Mutating a minibinder against an Oikopleura dioica trafficking protein particle complex subunit

The starting design was an 80-residue minibinder with one helix and four strands, set against a trafficking protein particle complex subunit from Oikopleura dioica (possibly a single domain of it). All structures and binding outcomes here were computed, not measured.

Target sequence: MVVYNLYILGKNGQSLFYREWLREQSSNLSRDEEDKLMVGLLFSLSNFAKKMSSSPGTGVFKSFNTSKYKLHYWESPTGIKLVLNTSTDVEPCHDHLSTLYHHIFIQTVVKNPLVPLTEPINSSLFVTKLDAFIKQQTFFQD

Starting binder: DDDDLDDVADLIIALLKAIPILFDPPDIEVTEVDVEDDDNETFRITIEDEVEKNDDGVSPIKIVTIKNGDEIFTIPISVN

Structure prediction before any mutation:
């Protein structure tokens, strides 16, 4: 079981945070280009789930699997988007992302009046708590 | 509904362009994707290479199948 990376995106798709634990293959894209592609992917997945749901009001995208990767998704009521990418053998992390949001992001970023939510996160406390939280998970391996 | 399926086709095209760049470049062709919603509905998207016969000859396409329980939708997508 492998944890690849985490994205935190703002309401308007702005990149607030990116953390990478493992990259198996190099990319020719800049951080900004990869962020924009991720935002577009999430938009497509969210609209797909919404259109295909048996009830239009309940089709909220949660996860997506390929042959090699699983994308775990959670979105706050205010539109903050959390994306965790793992190997396919990791169980759904929707509740873990909710915990990360409420107990780490809220406590170290949102409740800090010096950090605007429209700009990238640069809090060392947030990064320290995030890494500790992720490394505690049973699916994390060094 | 034809309009909904056209919108879904556009979303699938966007997925096919983004996934190889973000996750599985260049050694892996994406052939199957599972999308799950918050009610645990799972949409299995399967992509197969095919050819379309027309009066001008044969052109490559992808056939996308979307399965949710007993419901099956099939969408031909032109390859560029």
């Amino acid at each position: 079981m492998v944890v690849y990376n985490l994205y935190i995106l703002g309401k308007n798709g702005q990149s607030l945070f990116y953390r990478e634990w493992l990259r198996e293959q190099s990319s020719n894209l800049s951080r900004d280009e990869e962020d924009k592609l991720m935002v577009g992917l999430l938009f497509s997945l969210s609209n797909f789930a919404k259109k295909m749901s048996s009830s239009p009001g309940t089709g909220v995208f949660k996860s997506f699997n390929t042959s090699k990767y699983k994308l775990h998704y959670w979105e706050s009521p205010t539109g903050i988007k959390l994306v965790l990418n793992t190997s396919t053998d990791v169980e759904p992390c929707h509740d873990h992302l909710s915990t990360l949001y409420h107990h780490i992001f809220i406590q170290t970023v949102v409740k800090n009046p010096l950090v605007p939510l429209t700009e990238p996160i640069n809090s060392s406390l947030f990064v320290t708590k995030l890494d500790a939280f992720i490394k505690q998970q049973t699916f994390f391996q060094d | 509904d034809d309009d909904d399926l056209d919108d879904v086709a556009d979303l699938i095209i966007a997925l096919l362009k983004a996934i190889p760049i973000l996750f599985d470049p260049p050694d892996i062709e994406v052939t199957e994707v599972d999308v799950e919603d918050d009610d645990n509905e799972t949409f299995r998207i399967t992509i197969e290479d095919e050819v379309e016969k027309n009066d001008d000859g044969v052109s490559p396409i992808k056939i996308v199948t979307i399965k949710n329980g007993d419901e099956i939708f099939t969408i031909p997508i032109s390859v560029n």

The binder's helix laid V8, L11, L15, A18 and L22 along a largely hydrophobic target surface including L37, M38, L41, L45 and F48. Just past the helix, binder F23 sat among target M38, L41, F64, Y69 and N85. The binder's first strand and the following loop paired, backbone to backbone, with target V60, K62, S63 and N65. Each round mutated binder positions in the best design so far and was compared with it.

Round 1. The predicted effect on binding of D to S at position 24, V to N at 35 and D to L at 37 was very unfavorable. No reliable pose emerged. V35, on the first strand, had touched target L45, F48 and F61, so a polar amide in that greasy patch was a likely culprit, though the two other mutations could have contributed.

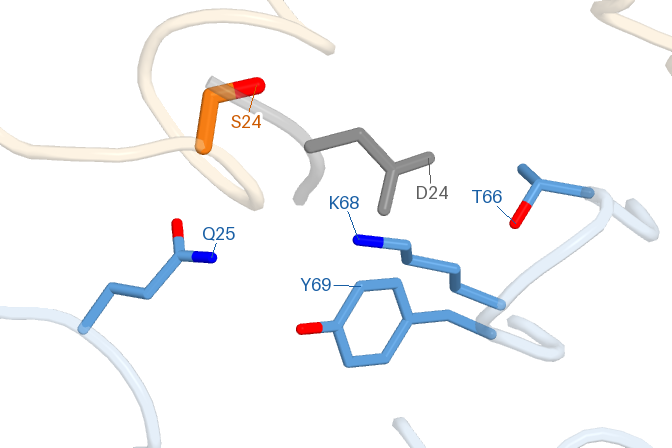
D to S at position 24 near target Q25, K68 and Y69, with the old side chain gray, the new one orange and target residues blue. Each close-up shows one of several predicted models, with close polar atoms joined by dashes; the text follows the consensus of the predictions, so the two can differ.

Round 2. With L to S at position 11 and I to V at 12, the modelled interaction was strongly disfavored, and the binder could not be placed confidently. Helix residue L11 had covered target S44, N47 and F48, whereas I12 had no consistent contact. Small, polar serine probably left that surface poorly covered.

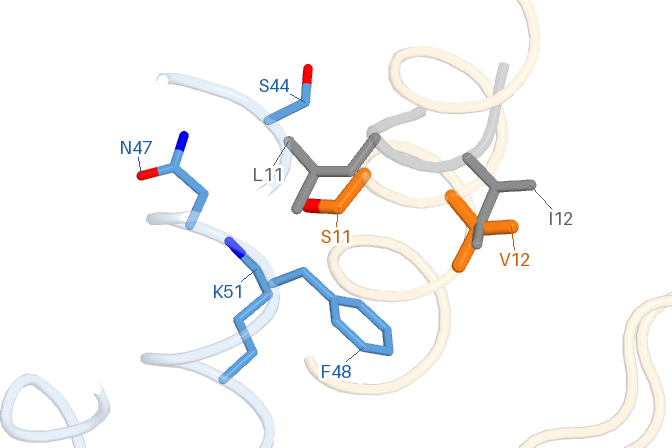
L to S at position 11 and I to V at 12, with target S44, N47, F48 and K51.

Round 3. For I to Q at position 28, V to H at 35 and D to M at 38, the computed verdict was much worse binding. The pose became uncertain. Loop residues I28 and D38 had rested against target K68 and V60, respectively. Position 35 again received a polar side chain, which suggested, without isolating it, a need for hydrophobic packing there.

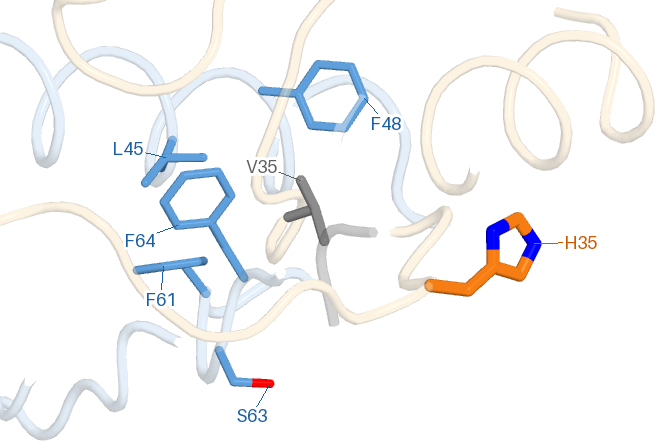
V to H at position 35, laid onto the earlier pose, with target L45, F48 and F61.

Round 4. Set against the best design so far, P to T at position 25, D to I at 34 and E to Y at 36 lost on predicted binding. No dependable pose remained. P25 had touched target Q25, and D34 had paired with target N65. E36 had formed a salt bridge with target K62, which neutral tyrosine could not supply, perhaps explaining part of the loss.

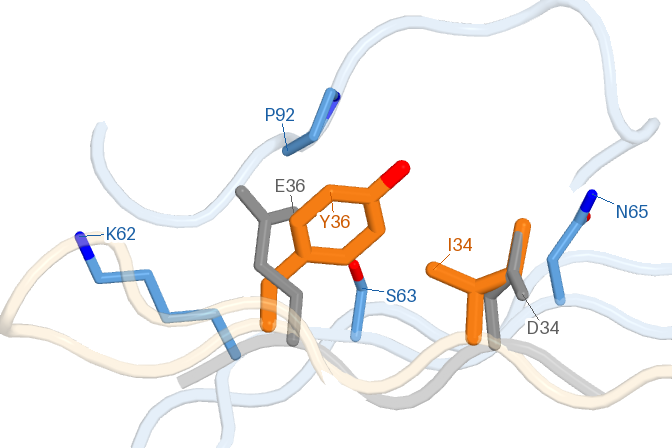
E to Y at position 36 and D to I at 34, with target K62, S63 and N65.

Round 5. The binder bearing F to Q at position 23 and I to P at 66 was predicted to engage less tightly. Its placement was unresolved, and either mutation could have been responsible. Glutamine removed a well-surrounded aromatic ring, while proline, lacking a backbone NH, may have disturbed the third strand where I66 had met target F48.

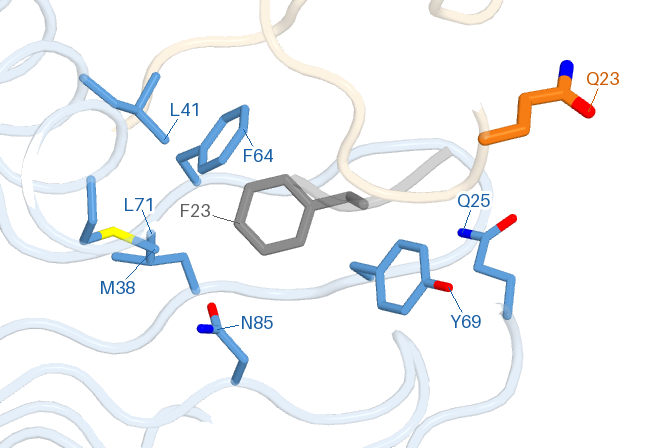
F to Q at position 23, laid onto the earlier pose, with target M38, L41, F64 and Y69.

Round 6. Following L to I at position 22, the modelled complex was less stable. It had no trustworthy pose. L22, at the helix end, had fitted against target E34, L37 and M38. Isoleucine is similarly greasy but branches nearer the backbone, so shape probably mattered.

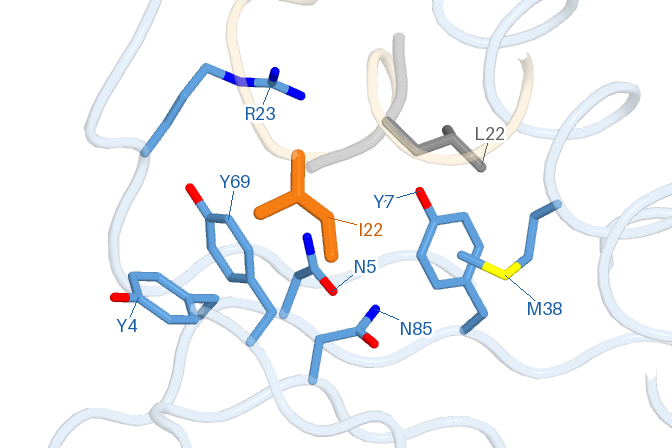
L to I at position 22, laid onto the earlier pose, with target Y7, R23, M38 and Y69.

Round 7. The computed effect of I to V at position 28 and F to Y at 73 was unfavorable. I28 had leaned on target K68, and F73, on the fourth strand, on target M52. The mutations trimmed one side chain and added a hydroxyl to the other, but without a reliable pose the cause stayed unclear.

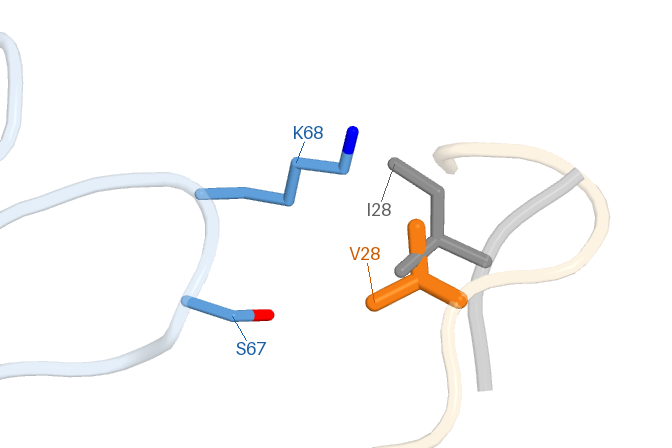
I to V at position 28, with target S67 and K68.

Round 8. With L to I at position 15 and D to I at 34, the predicted interaction was favored, and both were carried forward. On the helix, I15 kept target L41, S44 and L45 and also reached F64. I34 preserved the backbone hydrogen bond to target N65. Elsewhere, binder V8 gained target M52, while binder F23 and I28 lost target N85 and K68. Better helix packing or isoleucine's preference for strands may have helped.

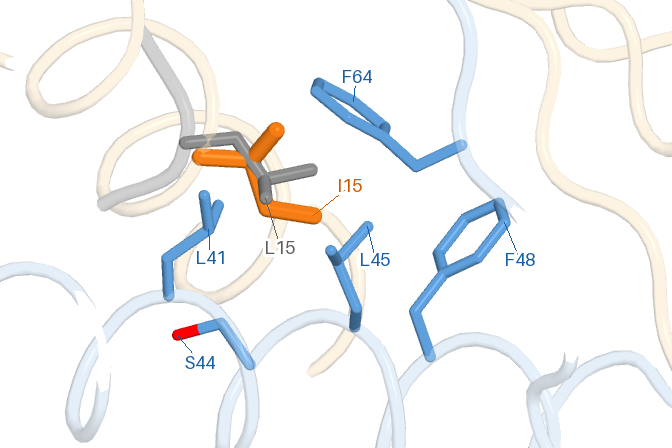
L to I at position 15, with target L41, S44, L45 and F64.

Round 9. For L to Y at position 22, the verdict was much worse predicted binding. Leucine had by then contacted target E34, L37, M38 and L41; tyrosine kept only M38, and the binder shifted. Together with round 6, this suggested a site shaped for leucine.

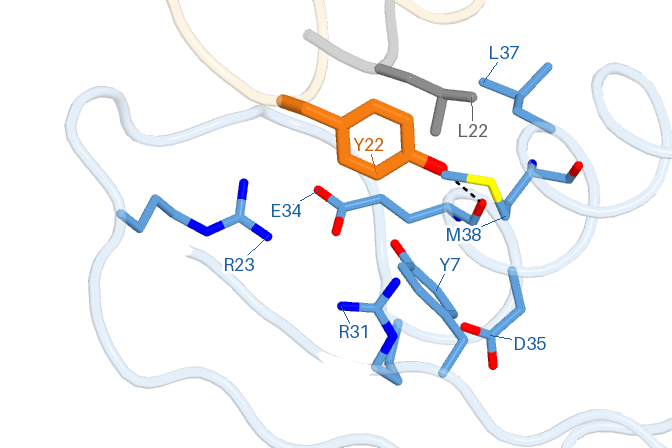
L to Y at position 22, with target E34, L37 and M38.

Round 10. Compared with the best design so far, I to E at position 15, F to W at 23 and D to L at 38 fell far behind in computed binding. No convincing pose was found. Glutamate put a charge where isoleucine had met target L41 and L45, and tryptophan may have crowded the site at target F64 and Y69. The role of position 38, beside target V60, could not be separated.

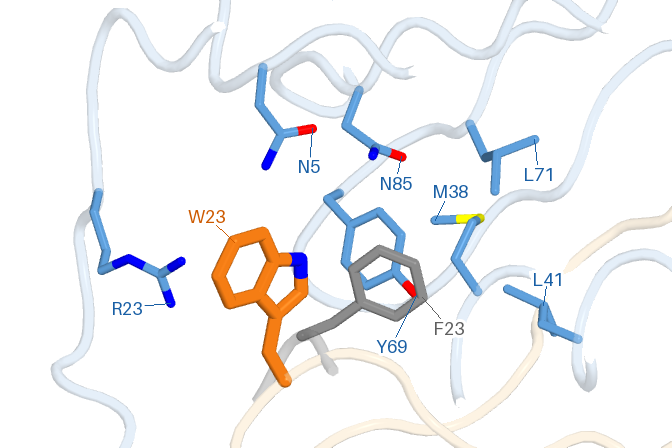
F to W at position 23, with target M38, L41, Y69 and N85.

Round 11. The binder carrying D to E at position 4, I to K at 34 and E to S at 41 was expected to hold the target less tightly. Position 4 only grazed target K51 either way. On the second strand, S41 lost glutamate's hydrogen bonds to target S53 and S54, plausibly through shorter reach. K34 paired with target K62 and S63 instead of N65, suggesting that the strand had slipped as the pose shifted.

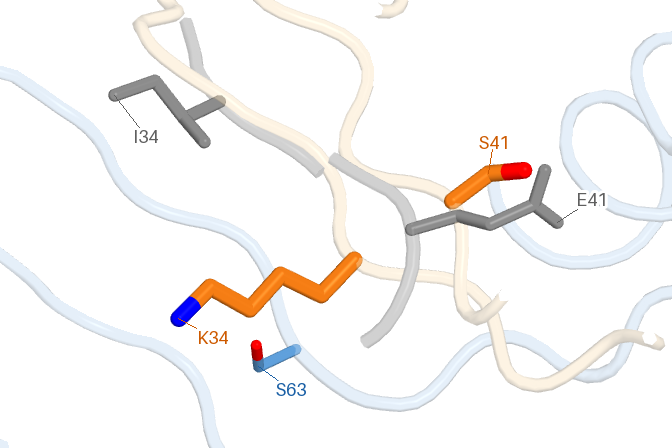
I to K at position 34 and E to S at 41, with target S63 and the old binder laid onto the new pose.

Round 12. Following N to R at position 68, the predicted complex was more stable, and the mutation was kept. This third-strand asparagine had scarcely reached target M52, whereas arginine hydrogen-bonded to its backbone. The longer donor side chain probably bridged a gap.

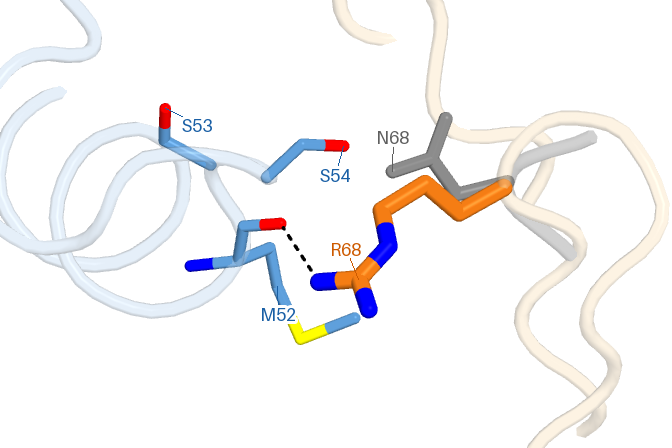
N to R at position 68, with target M52, S53 and S54.

Round 13. The modelled effect of P to R at position 25 and E to P at 36 was strongly unfavorable. The binder had no settled placement. P25 had made only glancing contacts, but E36 had paired with target K62 and S63. Proline there removed both a backbone donor and the charge facing K62, making it the likelier cause.

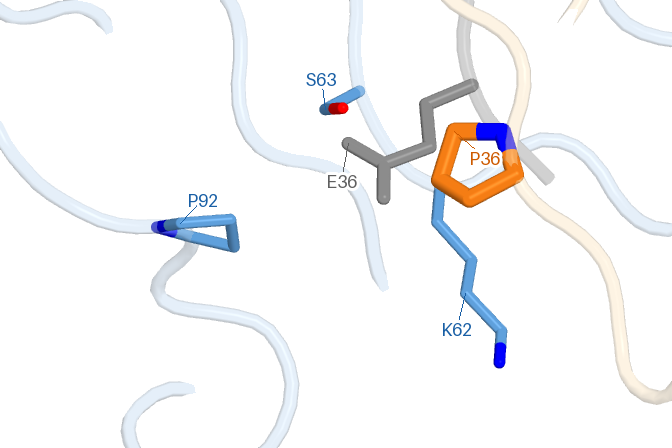
E to P at position 36, with target K62, S63 and P92.

Round 14. With I to F at position 21 and F to I at 43, the computed interaction was disfavored. Helix residue I21 had nestled against target L29 and L37, which phenylalanine only brushed. On the second strand, I43 kept target M52 but lost F48. The pose shifted and binder L11 lost target S44 and N47, so these hydrophobic shapes seemed not to be interchangeable.

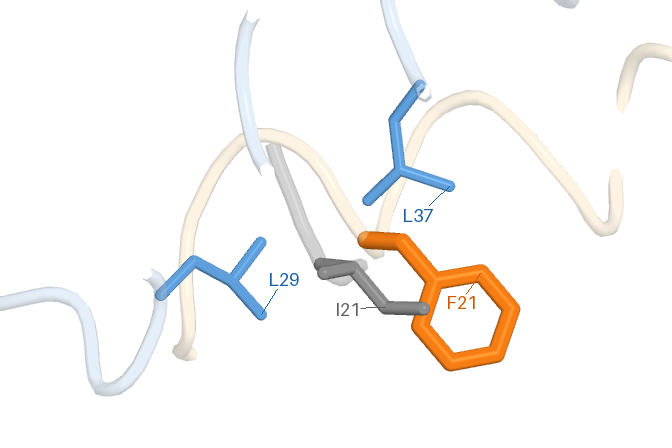
I to F at position 21, with target L29 and L37.

Round 15. For F to Y at position 23, the predicted verdict was far weaker binding. Phenylalanine had lain against target L41, F64 and Y69. Tyrosine instead touched target E24 and K68, hydrogen-bonding to E24. Its hydroxyl was probably hard to accommodate in the original site.

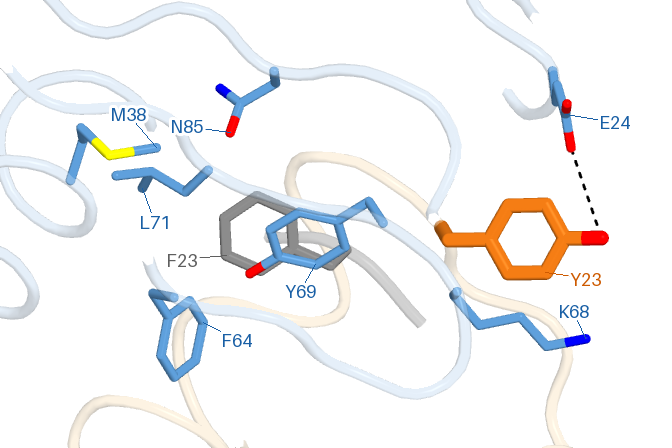
F to Y at position 23, with target E24, F64, K68 and Y69.

Round 16. Against the best design so far, E to V at position 32 and I to L at 34 lost heavily on modelled binding. The binder adopted a different pose. Previously peripheral, position 32 now met target L45, F48 and F61, while L34 touched target A49 instead of pairing with N65. The added hydrophobic residue may have encouraged a competing arrangement.

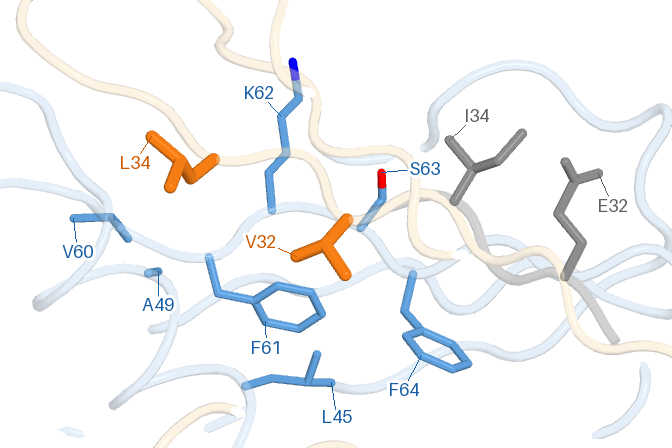
E to V at position 32 and I to L at 34, with target L45, A49 and F61 and the old binder laid onto the new pose.

Round 17. The binder bearing V to I at position 8, D to N at 24 and V to I at 33 was predicted to engage more tightly, and all three were retained. I8 kept target F48, K51 and M52, and I33 kept target F64, each perhaps filling more space. In the loop, D24 had only skimmed target Y69. N24 hydrogen-bonded to the backbone of target Q25 and, through its own backbone, to Y69. No single mutation could be credited.

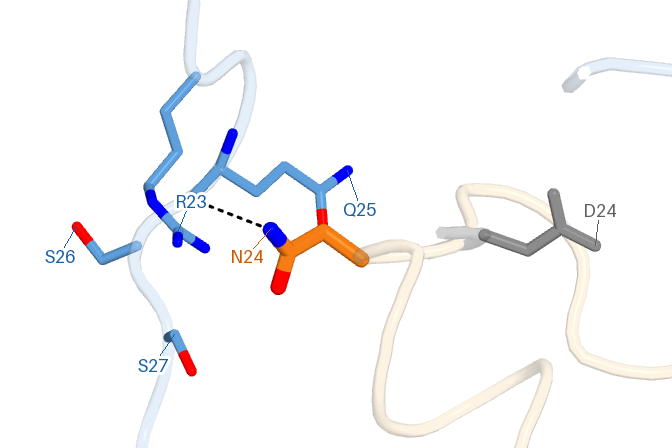
D to N at position 24, with target R23, Q25, S26 and S27 and the old binder laid onto the new pose.

Round 18. Following D to E at position 7, I to V at 12 and F to Y at 23, the computed complex was far less stable. E7 retained the salt bridge to target K51, and V12 still touched target F48. Y23 hydrogen-bonded to target N85 but lost L41 and F64. As in round 15, a new polar bond apparently failed to repay lost packing.

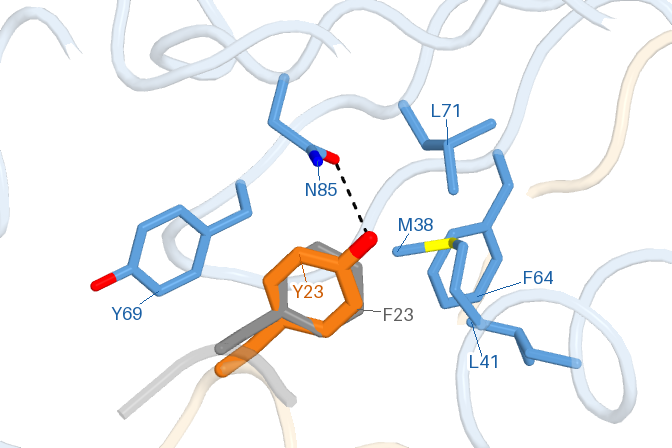
F to Y at position 23, with target L41, F64, Y69 and N85.

Round 19. The predicted effect of L to D at position 11 and T to D at 42 was very unfavorable. D11 formed a salt bridge with target K51, and previously uninvolved position 42 formed one with target K62. However, the pose shifted, position 11 lost target S44 and N47, and binder D7 lost its own bridge to K51. Charge was probably a poor substitute for leucine's hydrophobic bulk.

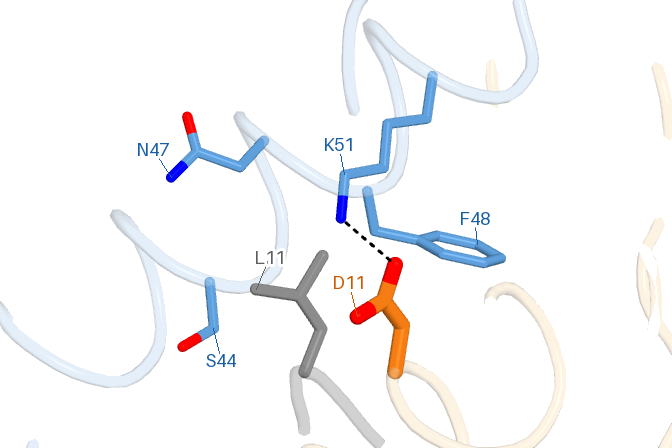
L to D at position 11, with target S44, N47, F48 and K51.

The best design overall came from round 17. It had a confidently modelled interface and far better predicted binding than the start, carrying isoleucine at positions 8, 15, 33 and 34, asparagine at 24 and arginine at 68.

Final binder: DDDDLDDIADLIIAILKAIPILFNPPDIEVTEIIVEDDDNETFRITIEDEVEKNDDGVSPIKIVTIKRGDEIFTIPISVN

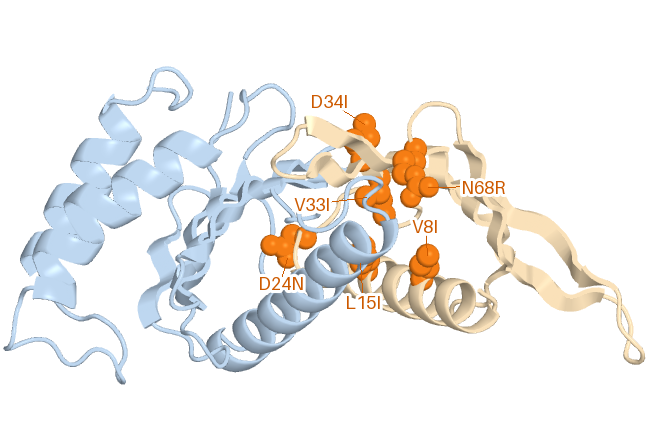
The final complex, with the target pale blue, the binder pale orange and side chains that differ from the start as orange spheres.

The predictions favored an aliphatic helix face, binder I8, L11, I15 and L22, against the target surface from L37 to M52. Single mutations gave the firmest evidence: leucine at binder position 22, phenylalanine at 23 and arginine at 68, reaching the target M52 backbone. Combined mutations supported a paired strand with hydrophobic residues at binder positions 33 to 35 and glutamate at 36 facing target K62, plus hydrogen-bonding N24 and E41. The changes to avoid appeared to be polar or charged residues at 11, 15 and 35, reshaped side chains at 22 and 23, and proline in the strands, since new polar contacts did not seem to make up for disturbed packing or pairing.